# A minibinder series against the SIDD carrier domain

The binder covered a largely helical patch on the carrier domain of the nonribosomal peptide synthetase SIDD from Beauveria bassiana, where exposed hydrophobic side chains lay among polar ones.

Target sequence: SATSQRQRRLRALWSHVLRTPETEIGLDDSFFLLGGDSISAMKLASEARPEGIRLTVAQMFSHKTLAEMAAVMECTD

Starting minibinder, 81 residues: SISRKQIIDIVLKWVKHMKKNGKSKSEVRAQGRDTARNLVDPESPEEDREKQLKLALEVLEAALEVVYDGKSVKSLKKYAN

Structure prediction before any mutation:
Amino acid sequence: SATSQRQRRLRALWSHVLRTPETEIGLDDSFFLLGGDSISAMKLASEARPEGIRLTVAQMFSHKTLAEMAAVMECTD
Amino acid sequence: SISRKQIIDIVLKWVKHMKKNGKSKSEVRAQGRDTARNLVDPESPEEDREKQLKLALEVLEAALEVVYDGKSVKSLKKYAN
């Protein structure tokens, strides 16, 4: 589904930024509780852009879990 | 949404991080202006988005003065309210 695809795309980005295997990132896990901070959030926003994903740090602080963040991010193509 | 205090904290930490990694003041300013958009909540009304961006850019300049020029971190308090 479109929801599952958004979640998979975001999980891959989280995995890279947090240096955490995708298998260890659940839908209800918090970016910040998995070791994310302001710097990694900025990296996530920057690395998402070439993938066609628009997501800001402001959104990450308001939508902290993988599922929540995937729901608010804007995707192209 | 992101608060004024959160913007200050994030920007200051980011500028410190960039300096620690060997970036010059002018390099951090240039990248920081582009990166300030990442502190704006796109779900906010346009008027609020403009205020958020203006604040982030002002805080960026003040944070550069703190980190690179030795100005007191207390100089950032005025942006909190």

In the starting complex, the binder's helix 1 laid I10, W14 and H17 across target S38, I39, M42 and F61. Helix 2 shared target M42 and reached A45, R49 and V57, and the following loop met target T56 and Q59. Structures and changes in binding alike were computed, and none was checked by experiment.

Each candidate was compared with the reference, meaning the best design up to that point.

## Candidate 1: T35->V

Binder T35, on helix 2, rested against target M42. Predicted affinity after T35->V stood far above that of the starting design, and this became the reference.

Valine kept the methionine contact. Binder K13 gained target I39 and binder N38 shifted from target A45 toward V57, while binder I2 and W14 lost target A58 and M42, respectively. A methyl in place of a hydroxyl may have suited the methionine in this background, though the surrounding rearrangement could have mattered as much.

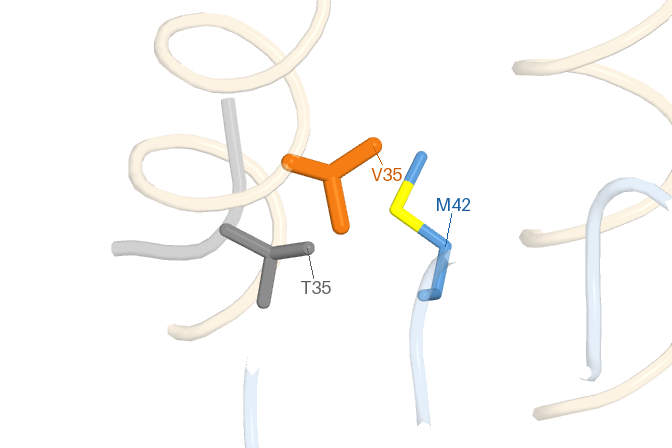
T35->V beside target M42, with the old side chain gray, the new one orange and the target's residues blue. These views use one predicted model apiece and draw its polar contacts as dashes; the discussion ignores those that don't recur across predictions.

## Candidate 2: I2->L

Binder I2, in the N-terminal loop, touched target F61. Introducing I2->L raised the modelled affinity, and the mutation was carried forward.

Leucine reached both A58 and F61 on the target. Moving the branch farther from the backbone probably let it span this hydrophobic spot better.

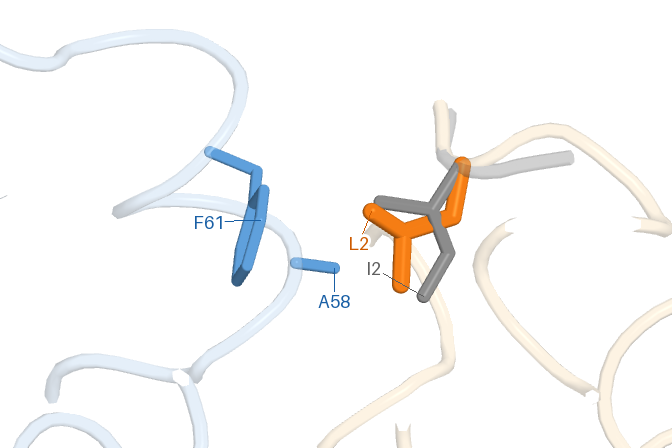
I2->L with target A58 and F61.

## Candidate 3: I10->F and K13->L

On helix 1, binder I10 lay against target S38 and F61, while K13 formed a salt bridge with target D37 and touched I39. The model said that I10->F with K13->L weakened the interface, so neither was kept.

The phenylalanine added target A41, M42 and V57 and a backbone hydrogen bond to S38, but the leucine only grazed target D37 and S38. The lost salt bridge or crowding by the ring could have been responsible; the two were not separated.

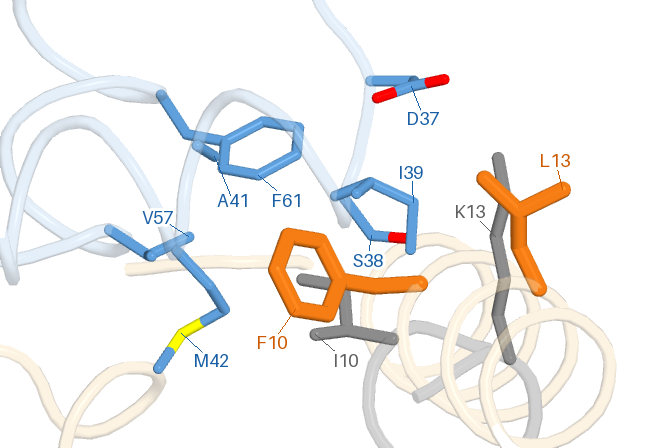
I10->F and K13->L among target D37, S38, I39, M42 and F61.

## Candidate 4: V35->M and P42->S

Binder V35 touched target M42, and P42, in the loop after helix 2, leaned on target Q59. The computed call for V35->M with P42->S was a large loss of binding, and both were dropped.

The new methionine still met target M42, but serine scarcely reached Q59, and binder K13 lost its salt bridge. Extra bulk on the helix and a more flexible loop were both plausible causes.

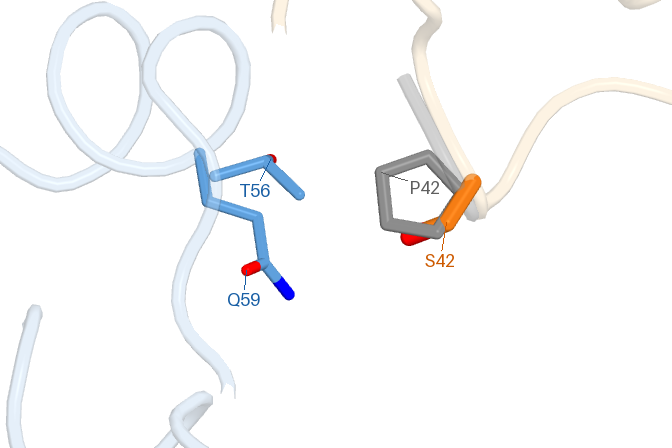
P42->S near target T56 and Q59.

## Candidate 5: R37->E

Binder R37, on helix 2, had no consistent partner on the target. With R37->E, the modelled complex seemed about as tightly bound, and the reference stayed as it was.

Glutamate found no partner either, which presumably explained why reversing the charge mattered little here.

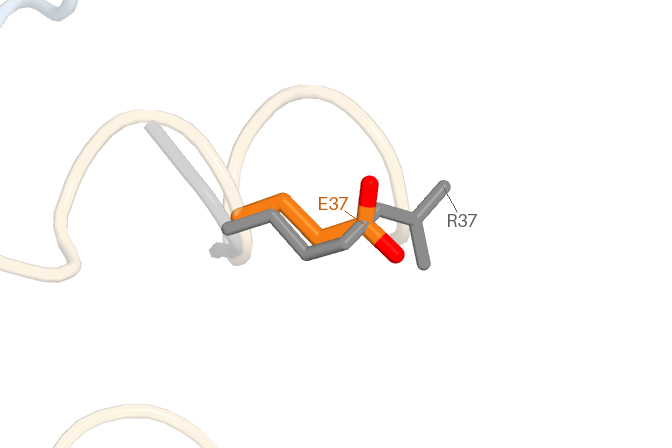
R37->E, with no target residue close enough to draw.

## Candidate 6: N38->F

Binder N38, on helix 2, sat against target T56 and V57 and hydrogen-bonded to the backbone of V57 and A58. N38->F was predicted to weaken binding greatly and was set aside.

The ring spread over target M42, A45, S46, R49 and V57. The bonds between the two backbones survived, but the side-chain hydrogen bond to V57 did not. A broader nonpolar contact apparently could not replace a small, well-placed amide.

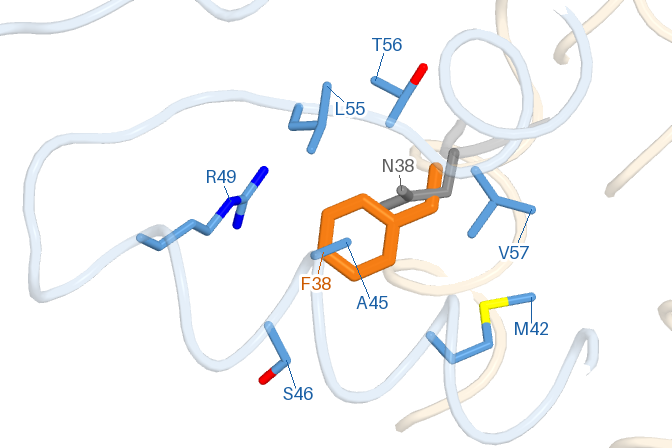
N38->F among target M42, A45, S46, R49, T56 and V57.

## Candidate 7: K54->E

Binder K54, on helix 3, made no lasting contact with the target. Computed affinity after K54->E stood about level with that of the reference, which was retained.

Glutamate also stayed clear of the target, probably too distant for its charge to count.

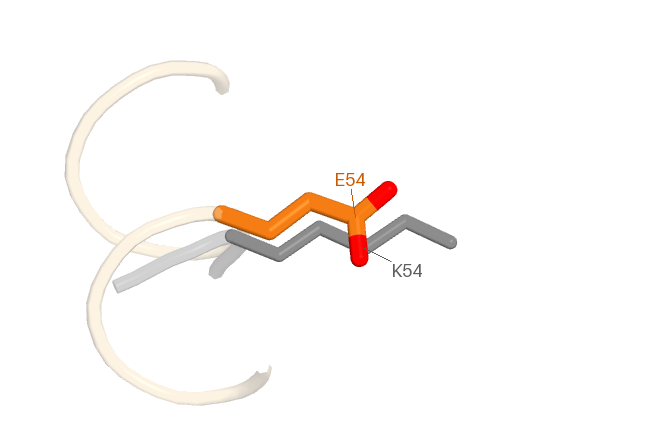
K54->E, with no target residue near enough to show.

## Candidate 8: N38->D

The amide of binder N38 donated a hydrogen bond to the backbone of target V57, beside T56. Introducing N38->D sharply lowered the predicted affinity, so asparagine stayed.

Aspartate retained the modelled contacts and added a salt bridge to target R49, while binder W14 regained target M42. These contacts did not explain the loss. One possibility was the cost of burying a carboxylate, normally unable to donate a hydrogen bond, next to backbone carbonyls.

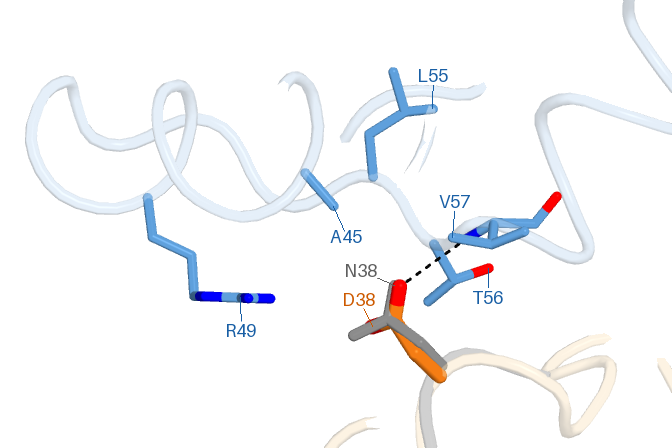
N38->D with target A45, R49, T56 and V57.

## Candidate 9: H17->M

Binder H17, on helix 1, lay against target I39. According to the model, H17->M weakened the interface, and it was not adopted.

Methionine still touched I39, and binder W14 picked up target M42, so the contacts offered no clear cause. The rigid, partly polar ring may have fitted better than a flexible chain.

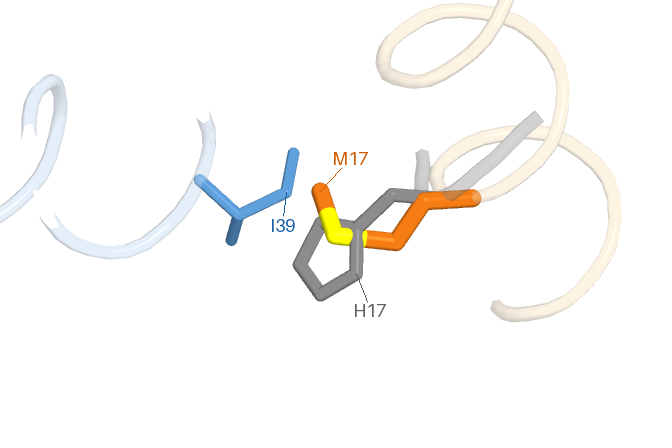
H17->M beside target I39.

## Candidate 10: V40->E

Binder V40, in the loop after helix 2, only brushed target T56 and A58. The predicted binding call for V40->E was essentially no change, and valine remained.

Glutamate made a salt bridge with target R54 and a backbone hydrogen bond to T56, and binder I10 and W14 gained contact with target M42. However, binder K13 left target D37 and I39, and binder N38 lost its side-chain bond to V57. Gains and losses may have cancelled.

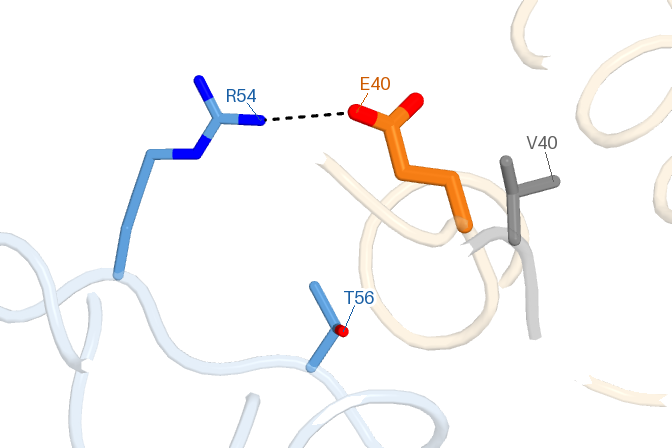
V40->E with target R54 and T56.

## Candidate 11: P42->R

Binder P42 rested its ring on target Q59. With P42->R, the predicted complex seemed far more loosely bound, and proline was retained.

The variant could not be placed reliably, so its contacts were unknown. Proline may have held the loop in shape, which would also fit the result for the pair containing P42->S.

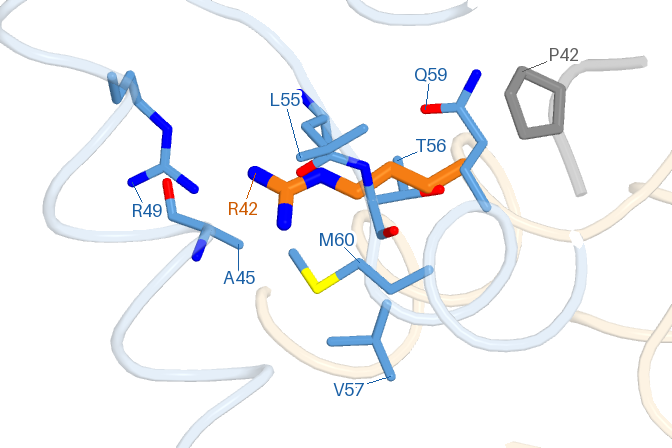
P42->R laid onto the earlier design's pose, near target R49, T56, V57, Q59 and M60.

## Candidate 12: V35->T and R37->E

On helix 2, binder V35 touched target M42, while R37 had no regular partner. Together, V35->T and R37->E were predicted to strengthen binding, and both entered the reference.

Threonine kept target M42, and glutamate skimmed T56. Binder W14 gained target M42 and K43, and H17 also reached K43. Binder K13 lost its contacts, and N38 its side-chain bond to target V57.

Valine had been strongly favored before binder L2 was present, and R37->E alone had been neutral. The preference at position 35 therefore seemed to depend on the rest of the binder, perhaps through the seating of helix 1, and neither mutation could take sole credit.

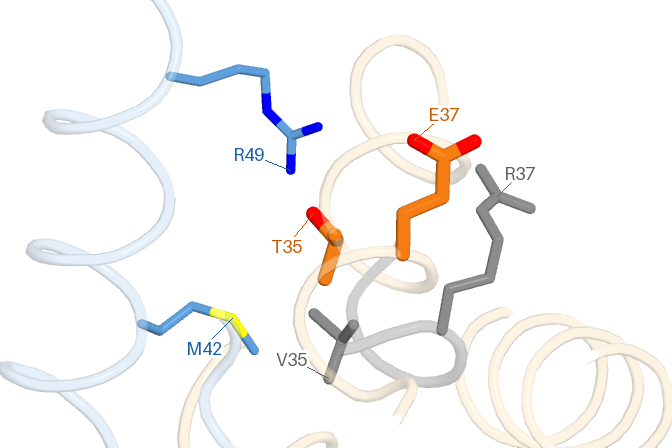
V35->T and R37->E with target M42 and R49.

## Candidate 13: D41->K and E43->R

In the loop after helix 2, binder D41 touched target A58 and E43 hydrogen-bonded to target H63. The model said that D41->K with E43->R greatly weakened the interface, and both were discarded.

Lysine made only glancing contact with target T56 and Q59, and arginine had no stable partner. New contacts from binder I10 and L39 evidently did not compensate. Reversing both charges probably disturbed the loop's fit, though either mutation could have dominated.

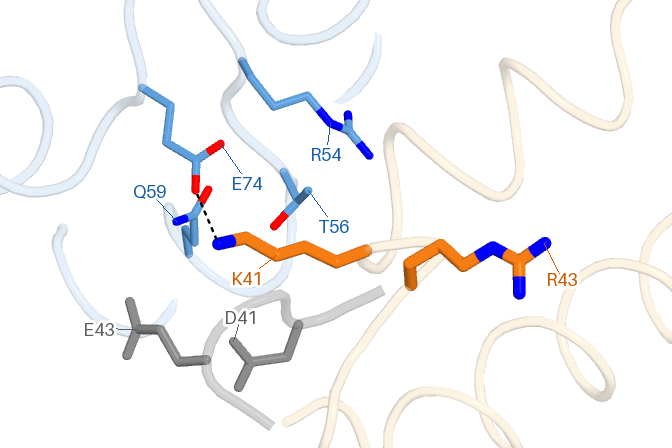
D41->K and E43->R, with the old binder laid onto the new pose, near target R54, T56, Q59 and E74.

## Candidate 14: E58->K

Binder E58, on helix 3, did not consistently touch the target. The computed call for E58->K was no appreciable change in binding, and the reference held.

Lysine was equally unengaged, suggesting another position outside the interface.

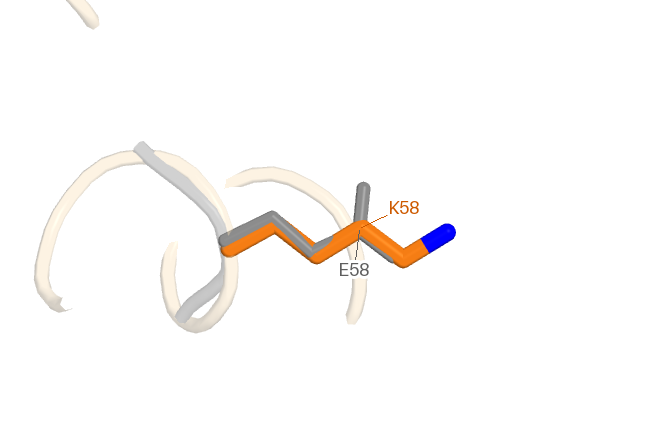
E58->K, with no target residue within drawing range.

## Candidate 15: L2->I

Binder L2 bridged target A58 and F61. With L2->I, the modelled complex seemed more loosely bound, so leucine stayed.

Isoleucine kept A58 but lost F61, although binder I10 gained target M42 and binder D34 made a backbone hydrogen bond to target R49. As in candidate 2, leucine's advantage appeared to lie in covering A58 and F61 at once.

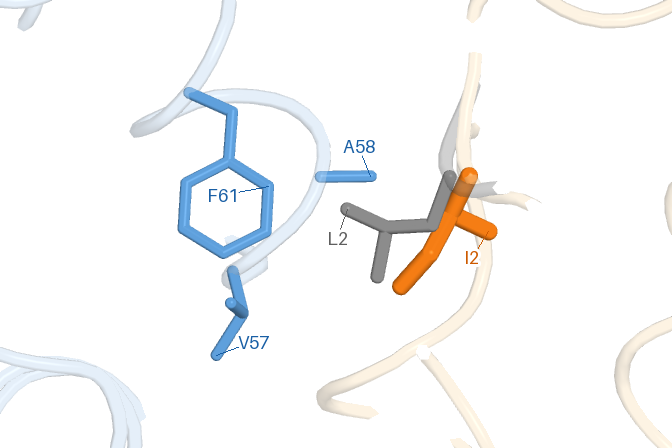
L2->I with target V57, A58 and F61.

## Candidate 16: D34->P

Binder D34, on helix 2, made only faint contact with target R49. D34->P was predicted to weaken binding severely and was not kept.

No dependable binding geometry emerged. Proline lacks the backbone NH that a helix uses for hydrogen bonding, so it probably distorted the segment carrying binder T35 and N38.

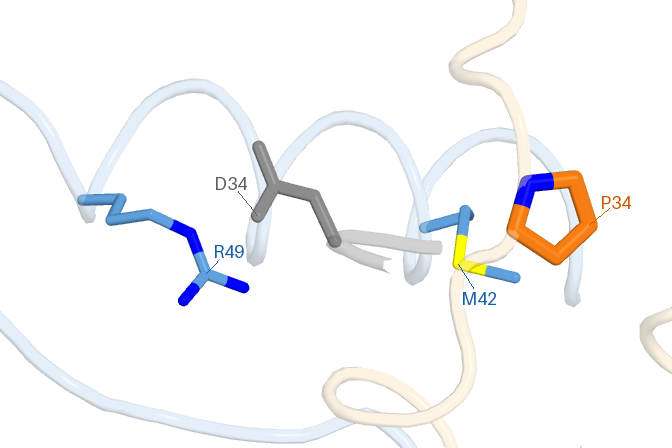
D34->P laid onto the earlier design's pose, near target M42 and R49.

## The resulting design

Candidate 12 ranked best overall, with predicted binding far stronger than at the start. Because position 35 had returned to threonine, it differed from the starting binder only by I2->L and R37->E.

Final sequence: SLSRKQIIDIVLKWVKHMKKNGKSKSEVRAQGRDTAENLVDPESPEEDREKQLKLALEVLEAALEVVYDGKSVKSLKKYAN

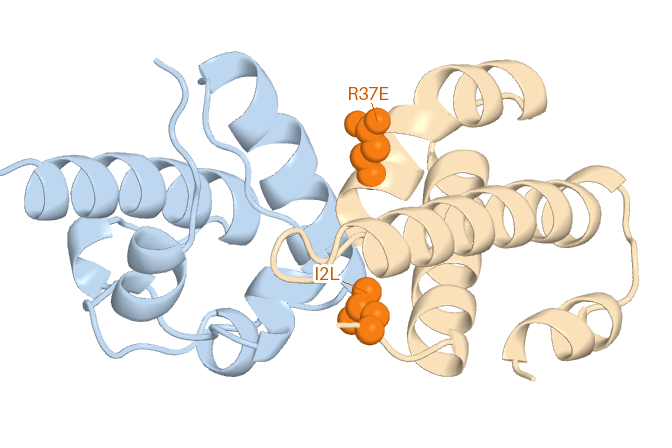
The whole final complex, with the target pale blue, the binder pale orange and the side chains from I2->L and R37->E as orange spheres.

## What this target wanted from a binder

The predictions favored leucine over isoleucine at binder position 2, spanning target A58 and F61. On helix 1, I10 met target S38, W14 covered target I39, M42 and K43, and histidine was preferred to methionine at 17. Position 35 suited a small, branched side chain against target M42, with threonine or valine favored according to background; the best design paired threonine with E37.

They also favored a neutral amide at binder position 38, which in the final model hydrogen-bonded to target S46 and R49 while its backbone paired with V57. The following loop did best with D41, P42 and E43 against target A58, Q59 and H63, respectively. Binder position 40, bonded through its backbone to target T56, accepted valine or glutamate, and positions 54 and 58 tolerated charge reversal.

The predictions argued against an aromatic or acidic residue at binder position 38, proline at 34 and removal of proline at 42. They also disfavored making 41 and 43 both basic, and pairing I10->F with K13->L.